The target is an anti-sigma factor antagonist from Chloroflexota.

Target sequence: MEMKTRLVDKVNIIDISGRLDANTVAPVAAWLEQMTTKPGCRVLVNLSETIFVDSTGLATLVQGMKRSQQHQGEIYLCGMRRSVYMTFELTRLDKAFTIFADEEHALKAFAK

Starting nanobody, numbered sequentially along the chain: QVQLVESGGGLVQAGGSLRLSCAASESLSNFITIGWFRQAPGPEREFVATITSIDGSTYYRNSVKGRFTISRDNAKNTVYLQMNNMKPEDTAVYYCAAIRGHVIGPAEFYRYWGQGTQVTVSS

Here is the predicted structure of the unmutated complex.
Amino acid sequence: MEMKTRLVDKVNIIDISGRLDANTVAPVAAWLEQMTTKPGCRVLVNLSETIFVDSTGLATLVQGMKRSQQHQGEIYLCGMRRSVYMTFELTRLDKAFTIFADEEHALKAFAK
Amino acid sequence: QVQLVESGGGLVQAGGSLRLSCAASESLSNFITIGWFRQAPGPEREFVATITSIDGSTYYRNSVKGRFTISRDNAKNTVYLQMNNMKPEDTAVYYCAAIRGHVIGPAEFYRYWGQGTQVTVSS
């Protein structure tokens, strides 16, 4: 797993490559905690290079979303391949998260 | 089984307007996201516009923003696409599509699809 972080138009972006699972999640969880405690945070998780997410990875993303909401912020997800999206669908998390096709659409949604 | 039925397609002159309708066989509130995709000659169905049941938020493809407006009538289980100032590049088969998740844009995730309606913009 590799992660890269960026700031674009006041949106904090994390690009997650490879697997987001119990063995790889710790640095992502730490970054999300730091970003989602900021008032009015705008966080984008770019999953375009993510090939797998397990239950620990999902829980970490859910904790980030809930924390962002507690601080009047938002998390969006983008770029999922279908195999990753099916994991969200099976757990009904596709109803809880806002999921965009790509980064461009997600960034425009933050600007509105 | 869920049915989506498009209507309102046809031939229009450049600069003209059309209104597409998508009638759903069940309550629109059963879908978090419903909207429109289009396919011109070529391999890809492209996102056009969606509206969400959560808060009524709308999302548009950049090339149609300001010209197209998506709306819904929950009492009629119908979603509309008002297409103004139409251009030849808007020529396509337009599909109504829906999903029970909060998903904007990626056509391959949408589970429910209409049959499509042809829209042709002549110069």
């Amino acid at each position: 797993m590799e992660m890269k972080t960026r700031l674009v138009d006041k949106v904090n972006i994390i690009d997650i490559s490879g697997r987001l699972d119990a063995n790889t999640v710790a640095p992502v969880a730490a970054w999300l905690e730091q970003m989602t405690t900021k008032p009015g945070c705008r966080v984008l998780v770019n999953l375009s290079e993510t090939i797998f997410v397990d239950s620990t990875g999902l829980a970490t993303l859910v904790q980030g979303m809930k924390r962002s909401q507690q601080h009047q912020g938002e998390i969006y997800l983008c770029g999922m391949r279908r195999s990753v999206y099916m994991t969200f669908e099976l757990t009904r998390l596709d109803k809880a998260f806002t999921i965009f096709a790509d980064e461009e659409h997600a960034l425009k949604a933050f600007a509105k | 089984q869920v049915q989506l039925v498009e209507s309102g397609g046809g031939l229009v002159q450049a600069g003209g307007s059309l209104r597409l309708s998508c009638a759903a066989s069940e309550s629109l509130s059963n879908f978090i996201t419903i909207g429109w995709f289009r396919q011109a000659p070529g391999p890809e169905r492209e996102f056009v516009a969606t509206i969400t049941s959560i808060d009524g938020s709308t999302y548009y493809r950049n090339s149609v923003k300001g010209r197209f407006t998506i709306s819904r009538d929950n009492a009629k289980n119908t979603v509309y696409l008002q297409m103004n100032n139409m251009k030849p590049e808007d020529t396509a088969v337009y599909y109504c599509a829906a999903i029970r998740g909060h998903v904007i844009g990626p056509a391959e995730f949408y589970r429910y699809w209409g049959q499509g309606t042809q829209v042709t913009v002549s110069s």

All structures and binding effects here are computed predictions, not laboratory measurements.

The first step combines T52S and S57R in CDR2 with I104S in CDR3. Should these swaps be made, predicted recognition of the target will deteriorate sharply, so the starting design remains the reference. T52 and S57 have no lasting contacts, whereas I104 pairs its backbone with target I99 and A101 and rests against target F100. The variant has no reliable bound position. I suspect the lost hydrophobic side chain, though that swap is not isolated.

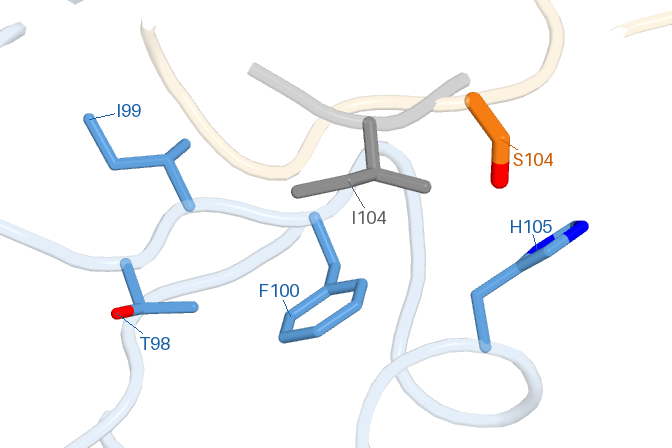
I104S near target T98, I99, F100 and H105, with the old side chain gray, the new one orange and the target blue. Here and below, any dashes link polar atoms that lie close in one sampled model; only those that persist from model to model count as bonds in the text.

The H102L variant is expected to bind far less avidly than the reference. In CDR3, H102 makes backbone hydrogen bonds with target D94 and I99, and both touches and hydrogen-bonds to target T98. With leucine, no convincing complex forms, perhaps because its side chain cannot hydrogen-bond.

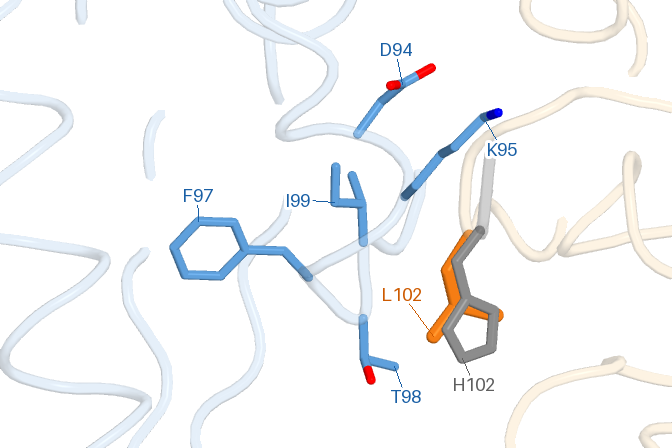
H102L beside target D94, F97, T98 and I99.

F109L, also in CDR3, makes predicted binding stronger and becomes the reference. The phenylalanine spreads across target M80, R81, R82 and Y85, while leucine keeps only R82 and Y85. Lost contacts hardly explain a gain, but a smaller hydrophobic group may fit more comfortably against the arginine's stem and the tyrosine ring.

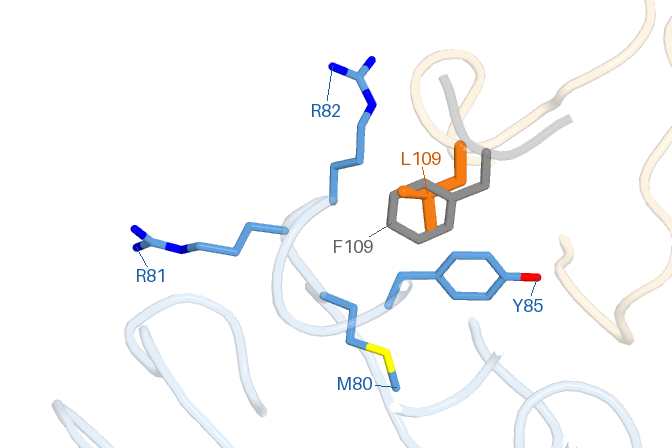
F109L with target M80, R81, R82 and Y85.

Should G101L, V103I and G105L be made together, modelled recognition will fall steeply. In the reference CDR3, G101 grazes target Y85, D94 and K95, V103 lies against target Y85 and I99, and G105 brushes target A101. The variant cannot be placed with confidence. Every swap adds bulk, and replacing glycines restricts the backbone, so crowding or strain is plausible.

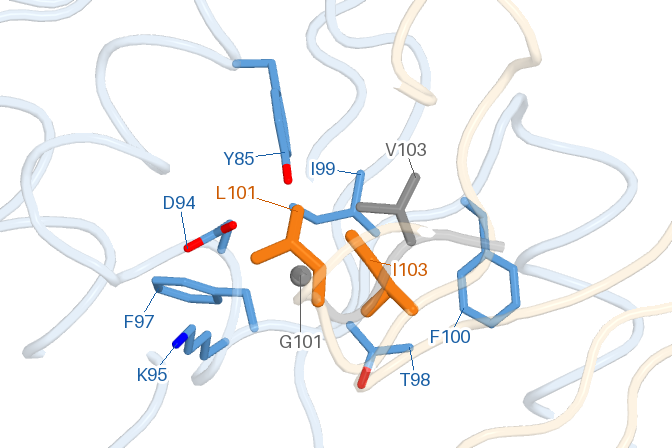
G101L and V103I laid onto the reference pose, near target Y85, D94, K95 and I99.

The variant carrying H102S, V103S and L109D is predicted to bind much less avidly than the reference. It removes the ring lying on target T98 and the hydrophobic groups covering target R82, Y85 and I99, and no clear binding mode survives. Small polar replacements probably cover this surface poorly, even with aspartate offered to the target's arginine.

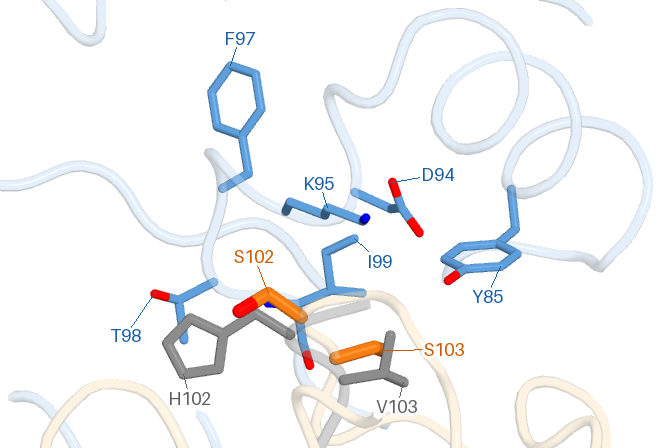
H102S and V103S laid onto the reference pose, near target Y85, T98 and I99.

H102E makes computed binding much weaker. The histidine's bonds to target D94, T98 and I99 give way to an uncertain arrangement. Polarity alone seems insufficient: charged glutamate cannot donate a side-chain hydrogen bond, and it may be repelled by target D94.

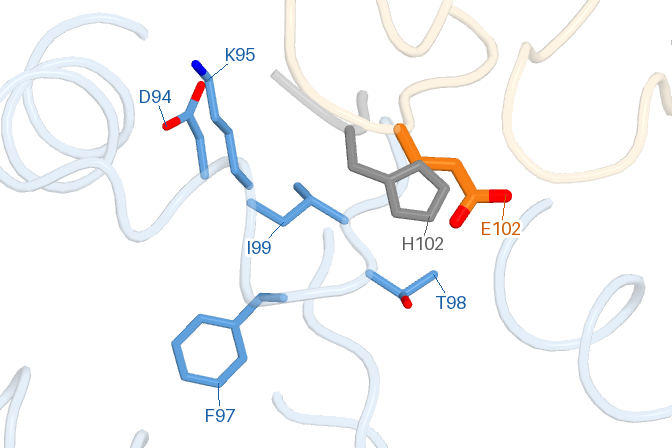
H102E beside target D94, K95, T98 and I99.

Should S57T be made, predicted recognition will continue essentially unaltered, and the reference stands. Neither serine nor threonine engages the target steadily from this CDR2 position, so the added methyl presumably has nothing to rest on.

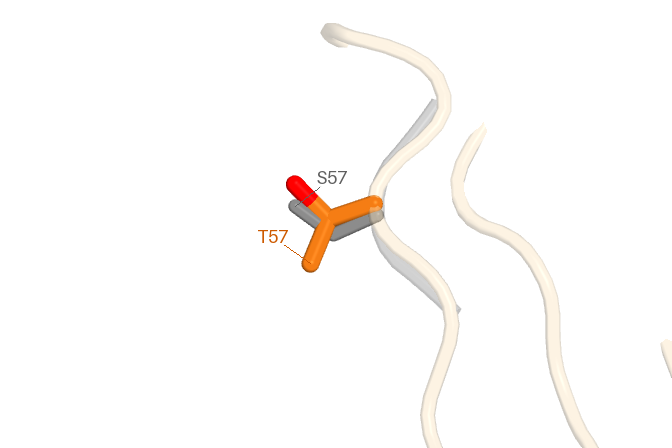
S57T, with no target residue near enough to draw.

The T33V variant is expected to bind about as well as the reference and is not kept. Exchanging a hydroxyl for a methyl leaves this CDR1 position without a regular partner. Elsewhere, binder R100 gains a backbone hydrogen bond to target K95, with no evident benefit.

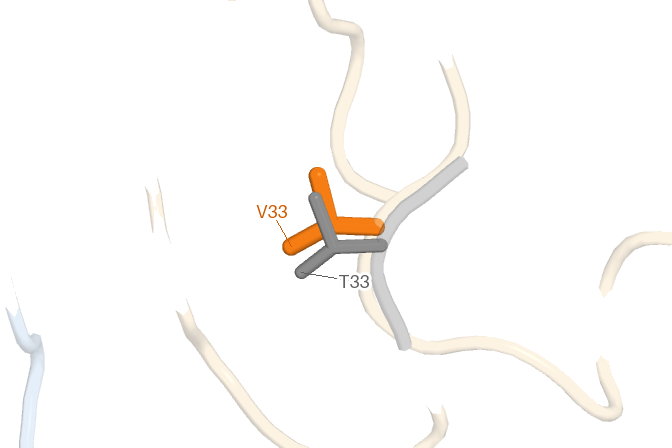
T33V, with no target residue in drawing range.

L109A makes modelled binding far weaker. Leucine leans on target R82 and Y85, and with alanine the nanobody finds no settled position. Since leucine also outperforms phenylalanine, I infer a preferred intermediate size, with a lone methyl too short to cover the patch.

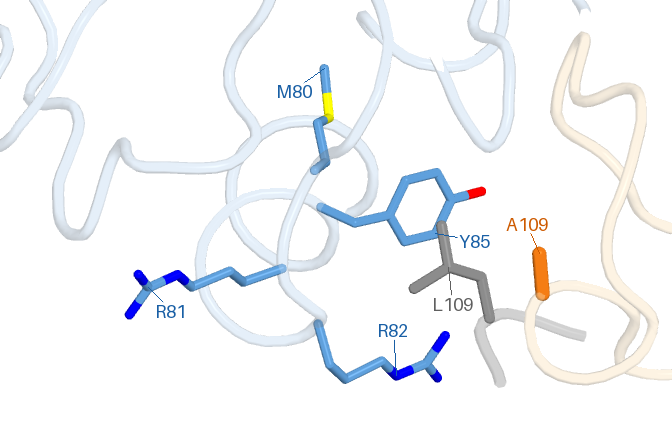
L109A with target M80, R81, R82 and Y85.

Should I99V be made in the binder's CDR3, predicted recognition will deteriorate badly. Isoleucine sits against target Y85, which valine, a carbon shorter, scarcely reaches. The backbone bond from binder R100 to target K95 appears again, but apparently cannot make up for looser packing on that ring.

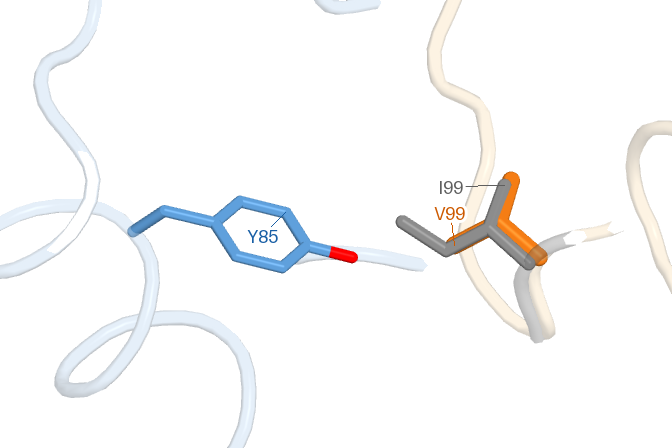
Binder I99V beside target Y85.

The I32L variant is predicted to bind about as avidly as the reference, which stays in place. Both isomers reach from CDR1 to lie against target K95, suggesting that this contact is indifferent to where the side chain branches.

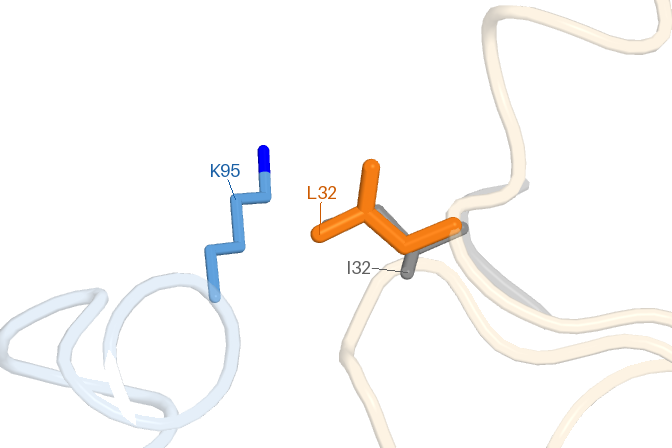
I32L beside target K95.

Together, Y59I, R100Y and R111S make computed binding much weaker. In the reference, Y59 of CDR2 rests on target F100, while in CDR3 R100 skims target K95 and R111 forms a salt bridge with target E89. The variant has no dependable placement. Losing either the aromatic contact or the charge pair could matter, and this step cannot separate the swaps.

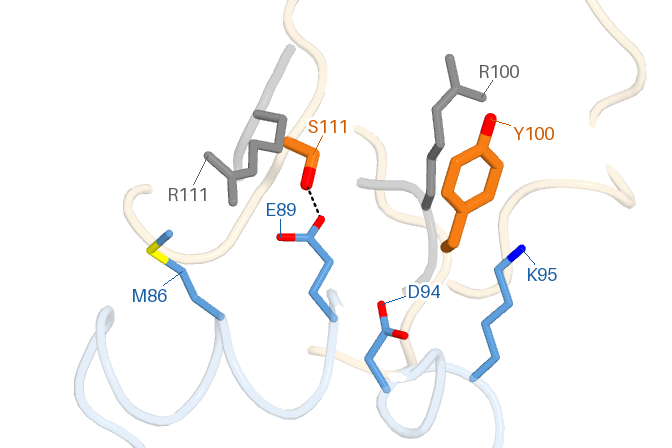
R100Y and R111S with target M86, E89, D94 and K95.

Should the binder take I99Y, modelled recognition will suffer severely. The isoleucine's contact with target Y85 is replaced by no well-defined interface. Tyrosine might in principle stack there, but alongside the valine result this suggests a snug space that valine underfills and tyrosine overfills.

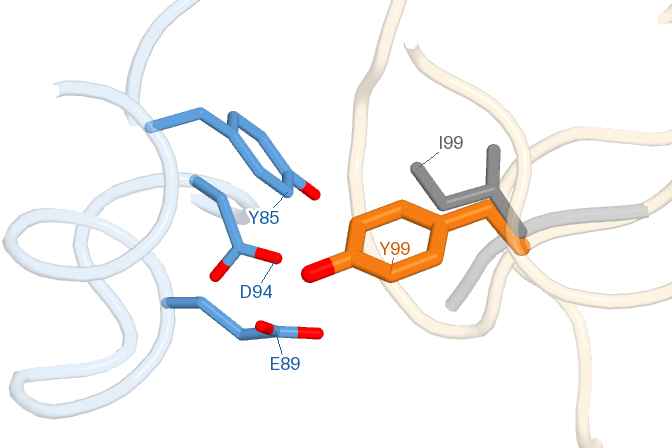
Binder I99Y laid onto the reference pose, near target Y85, E89 and D94.

The variant combining H102N, P106A and A107P is expected to bind more avidly than the reference, and all three CDR3 swaps carry forward. N102 keeps the backbone pairing with target D94 and I99 and the hydrogen bond and packing with target T98, and adds a hydrogen bond to the backbone of target F97. A compact, neutral amide can donate such a bond, which leucine and glutamate cannot.

A106 touches target A101 as the proline did, and P107, like the alanine before it, has no stable contact, though moving the proline may reshape the loop. Binder R111 also comes near the like-charged target R82, a possible cost. The new hydrogen bond is an attractive explanation, but the gain belongs to the set.

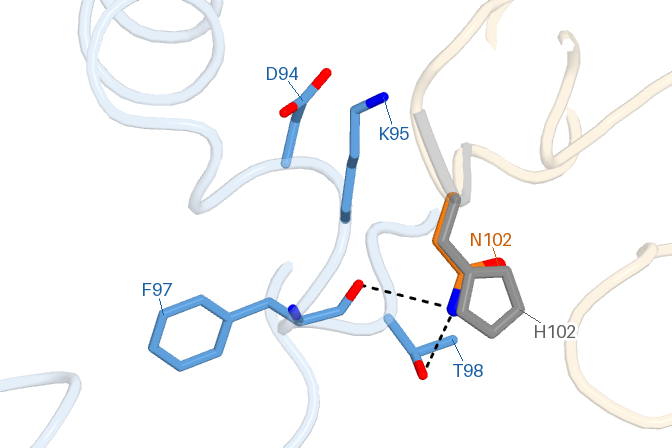
H102N with target D94, K95, F97 and T98.

The binder swaps I99L, N102F and L109F make predicted binding far weaker than in this new reference. They alter the side chains meeting target Y85 and R82 and remove the amide bonded to target F97 and T98, leaving no credible docking. F109 is already the less favored option, and F102 echoes the earlier nonpolar leucine there, so several penalties may add up.

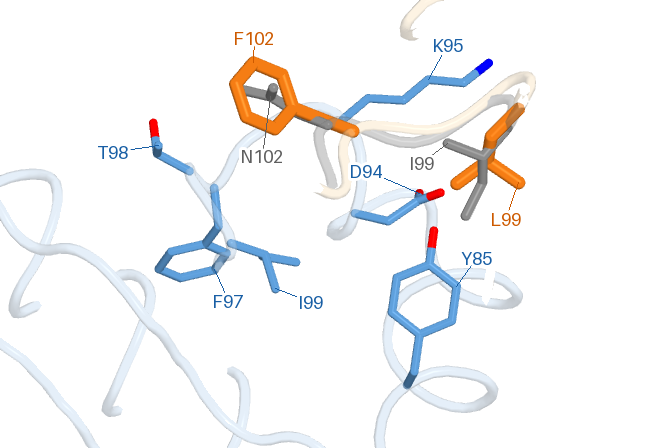
Binder N102F and I99L near target Y85, D94, F97 and T98.

Should G101K, I104V and L109P be made, computed recognition will drop heavily. Lysine enters where glycine just brushes target Y85 and D94, valine shortens the side chain on target F100, and proline replaces the leucine on target R82 and Y85. The bound geometry becomes unclear, and crowding, lost packing or a constrained backbone could each contribute.

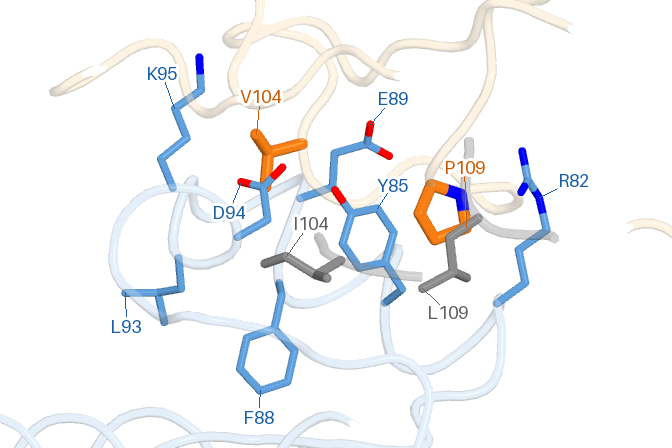
L109P and I104V laid onto the reference pose, with target R82, Y85, F88 and E89.

The S57T variant, now built on the updated reference, is predicted to bind about equally well and is again left behind. As before, neither residue holds a contact with the target.

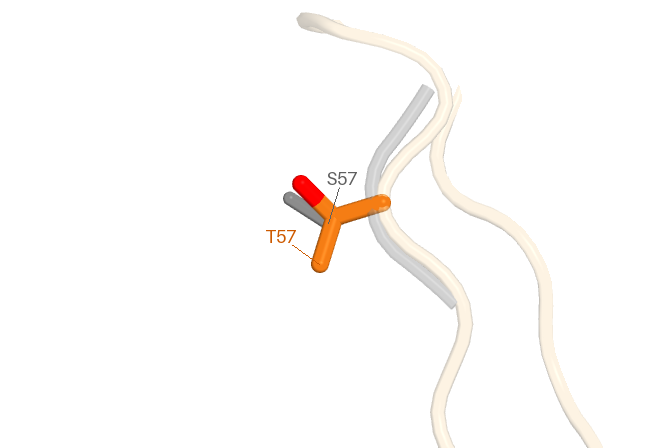
S57T, with no target residue close enough to show.

S53T makes modelled binding no different to speak of, so serine stays. This CDR2 position has no persistent partner with either side chain, which probably explains its tolerance.

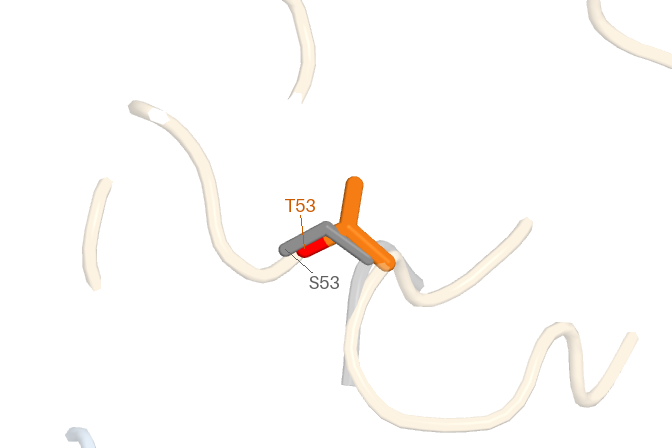
S53T, with no target residue near enough to appear.

The best design overall carries H102N, P106A, A107P and F109L, and is predicted to bind far better than the start, with a confidently modelled interface.

Final sequence: QVQLVESGGGLVQAGGSLRLSCAASESLSNFITIGWFRQAPGPEREFVATITSIDGSTYYRNSVKGRFTISRDNAKNTVYLQMNNMKPEDTAVYYCAAIRGNVIGAPELYRYWGQGTQVTVSS

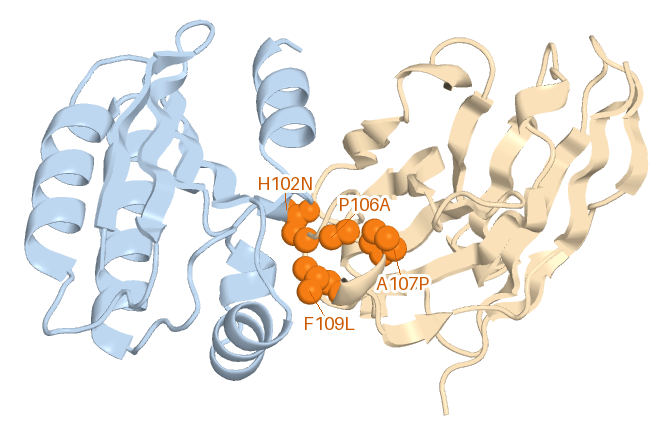
The whole final complex, with the target pale blue, the binder pale orange and side chains that differ from the start as orange spheres.

What the predictions favor is a CDR3 that pairs its backbone with the target's strand and the residues nearby, with binder 102 bonding to target D94 and I99, and binder 104 to target I99 and A101. Position 102 appears to want a hydrogen-bond donor for target T98, either histidine or the best design's asparagine, which also reaches target F97. Isoleucine at 104 covers target F100, though its replacements appear only in combinations. Around target Y85, the preference is for closely sized aliphatic side chains: isoleucine at binder 99 and leucine at 109, with V103 alongside.

At the edges, the best design sets Y59 on target F100, I32 on target K95, F47 on target H105 and R111 against target E89. Conservative swaps at binder 32, 33, 53 and 57 change little. The predictions argue against leucine or glutamate at 102, shrinking or enlarging 99, and trimming 109 to alanine. Less certainly, since those swaps come in groups, they also disfavor adding bulk at the glycines at 101 and 105.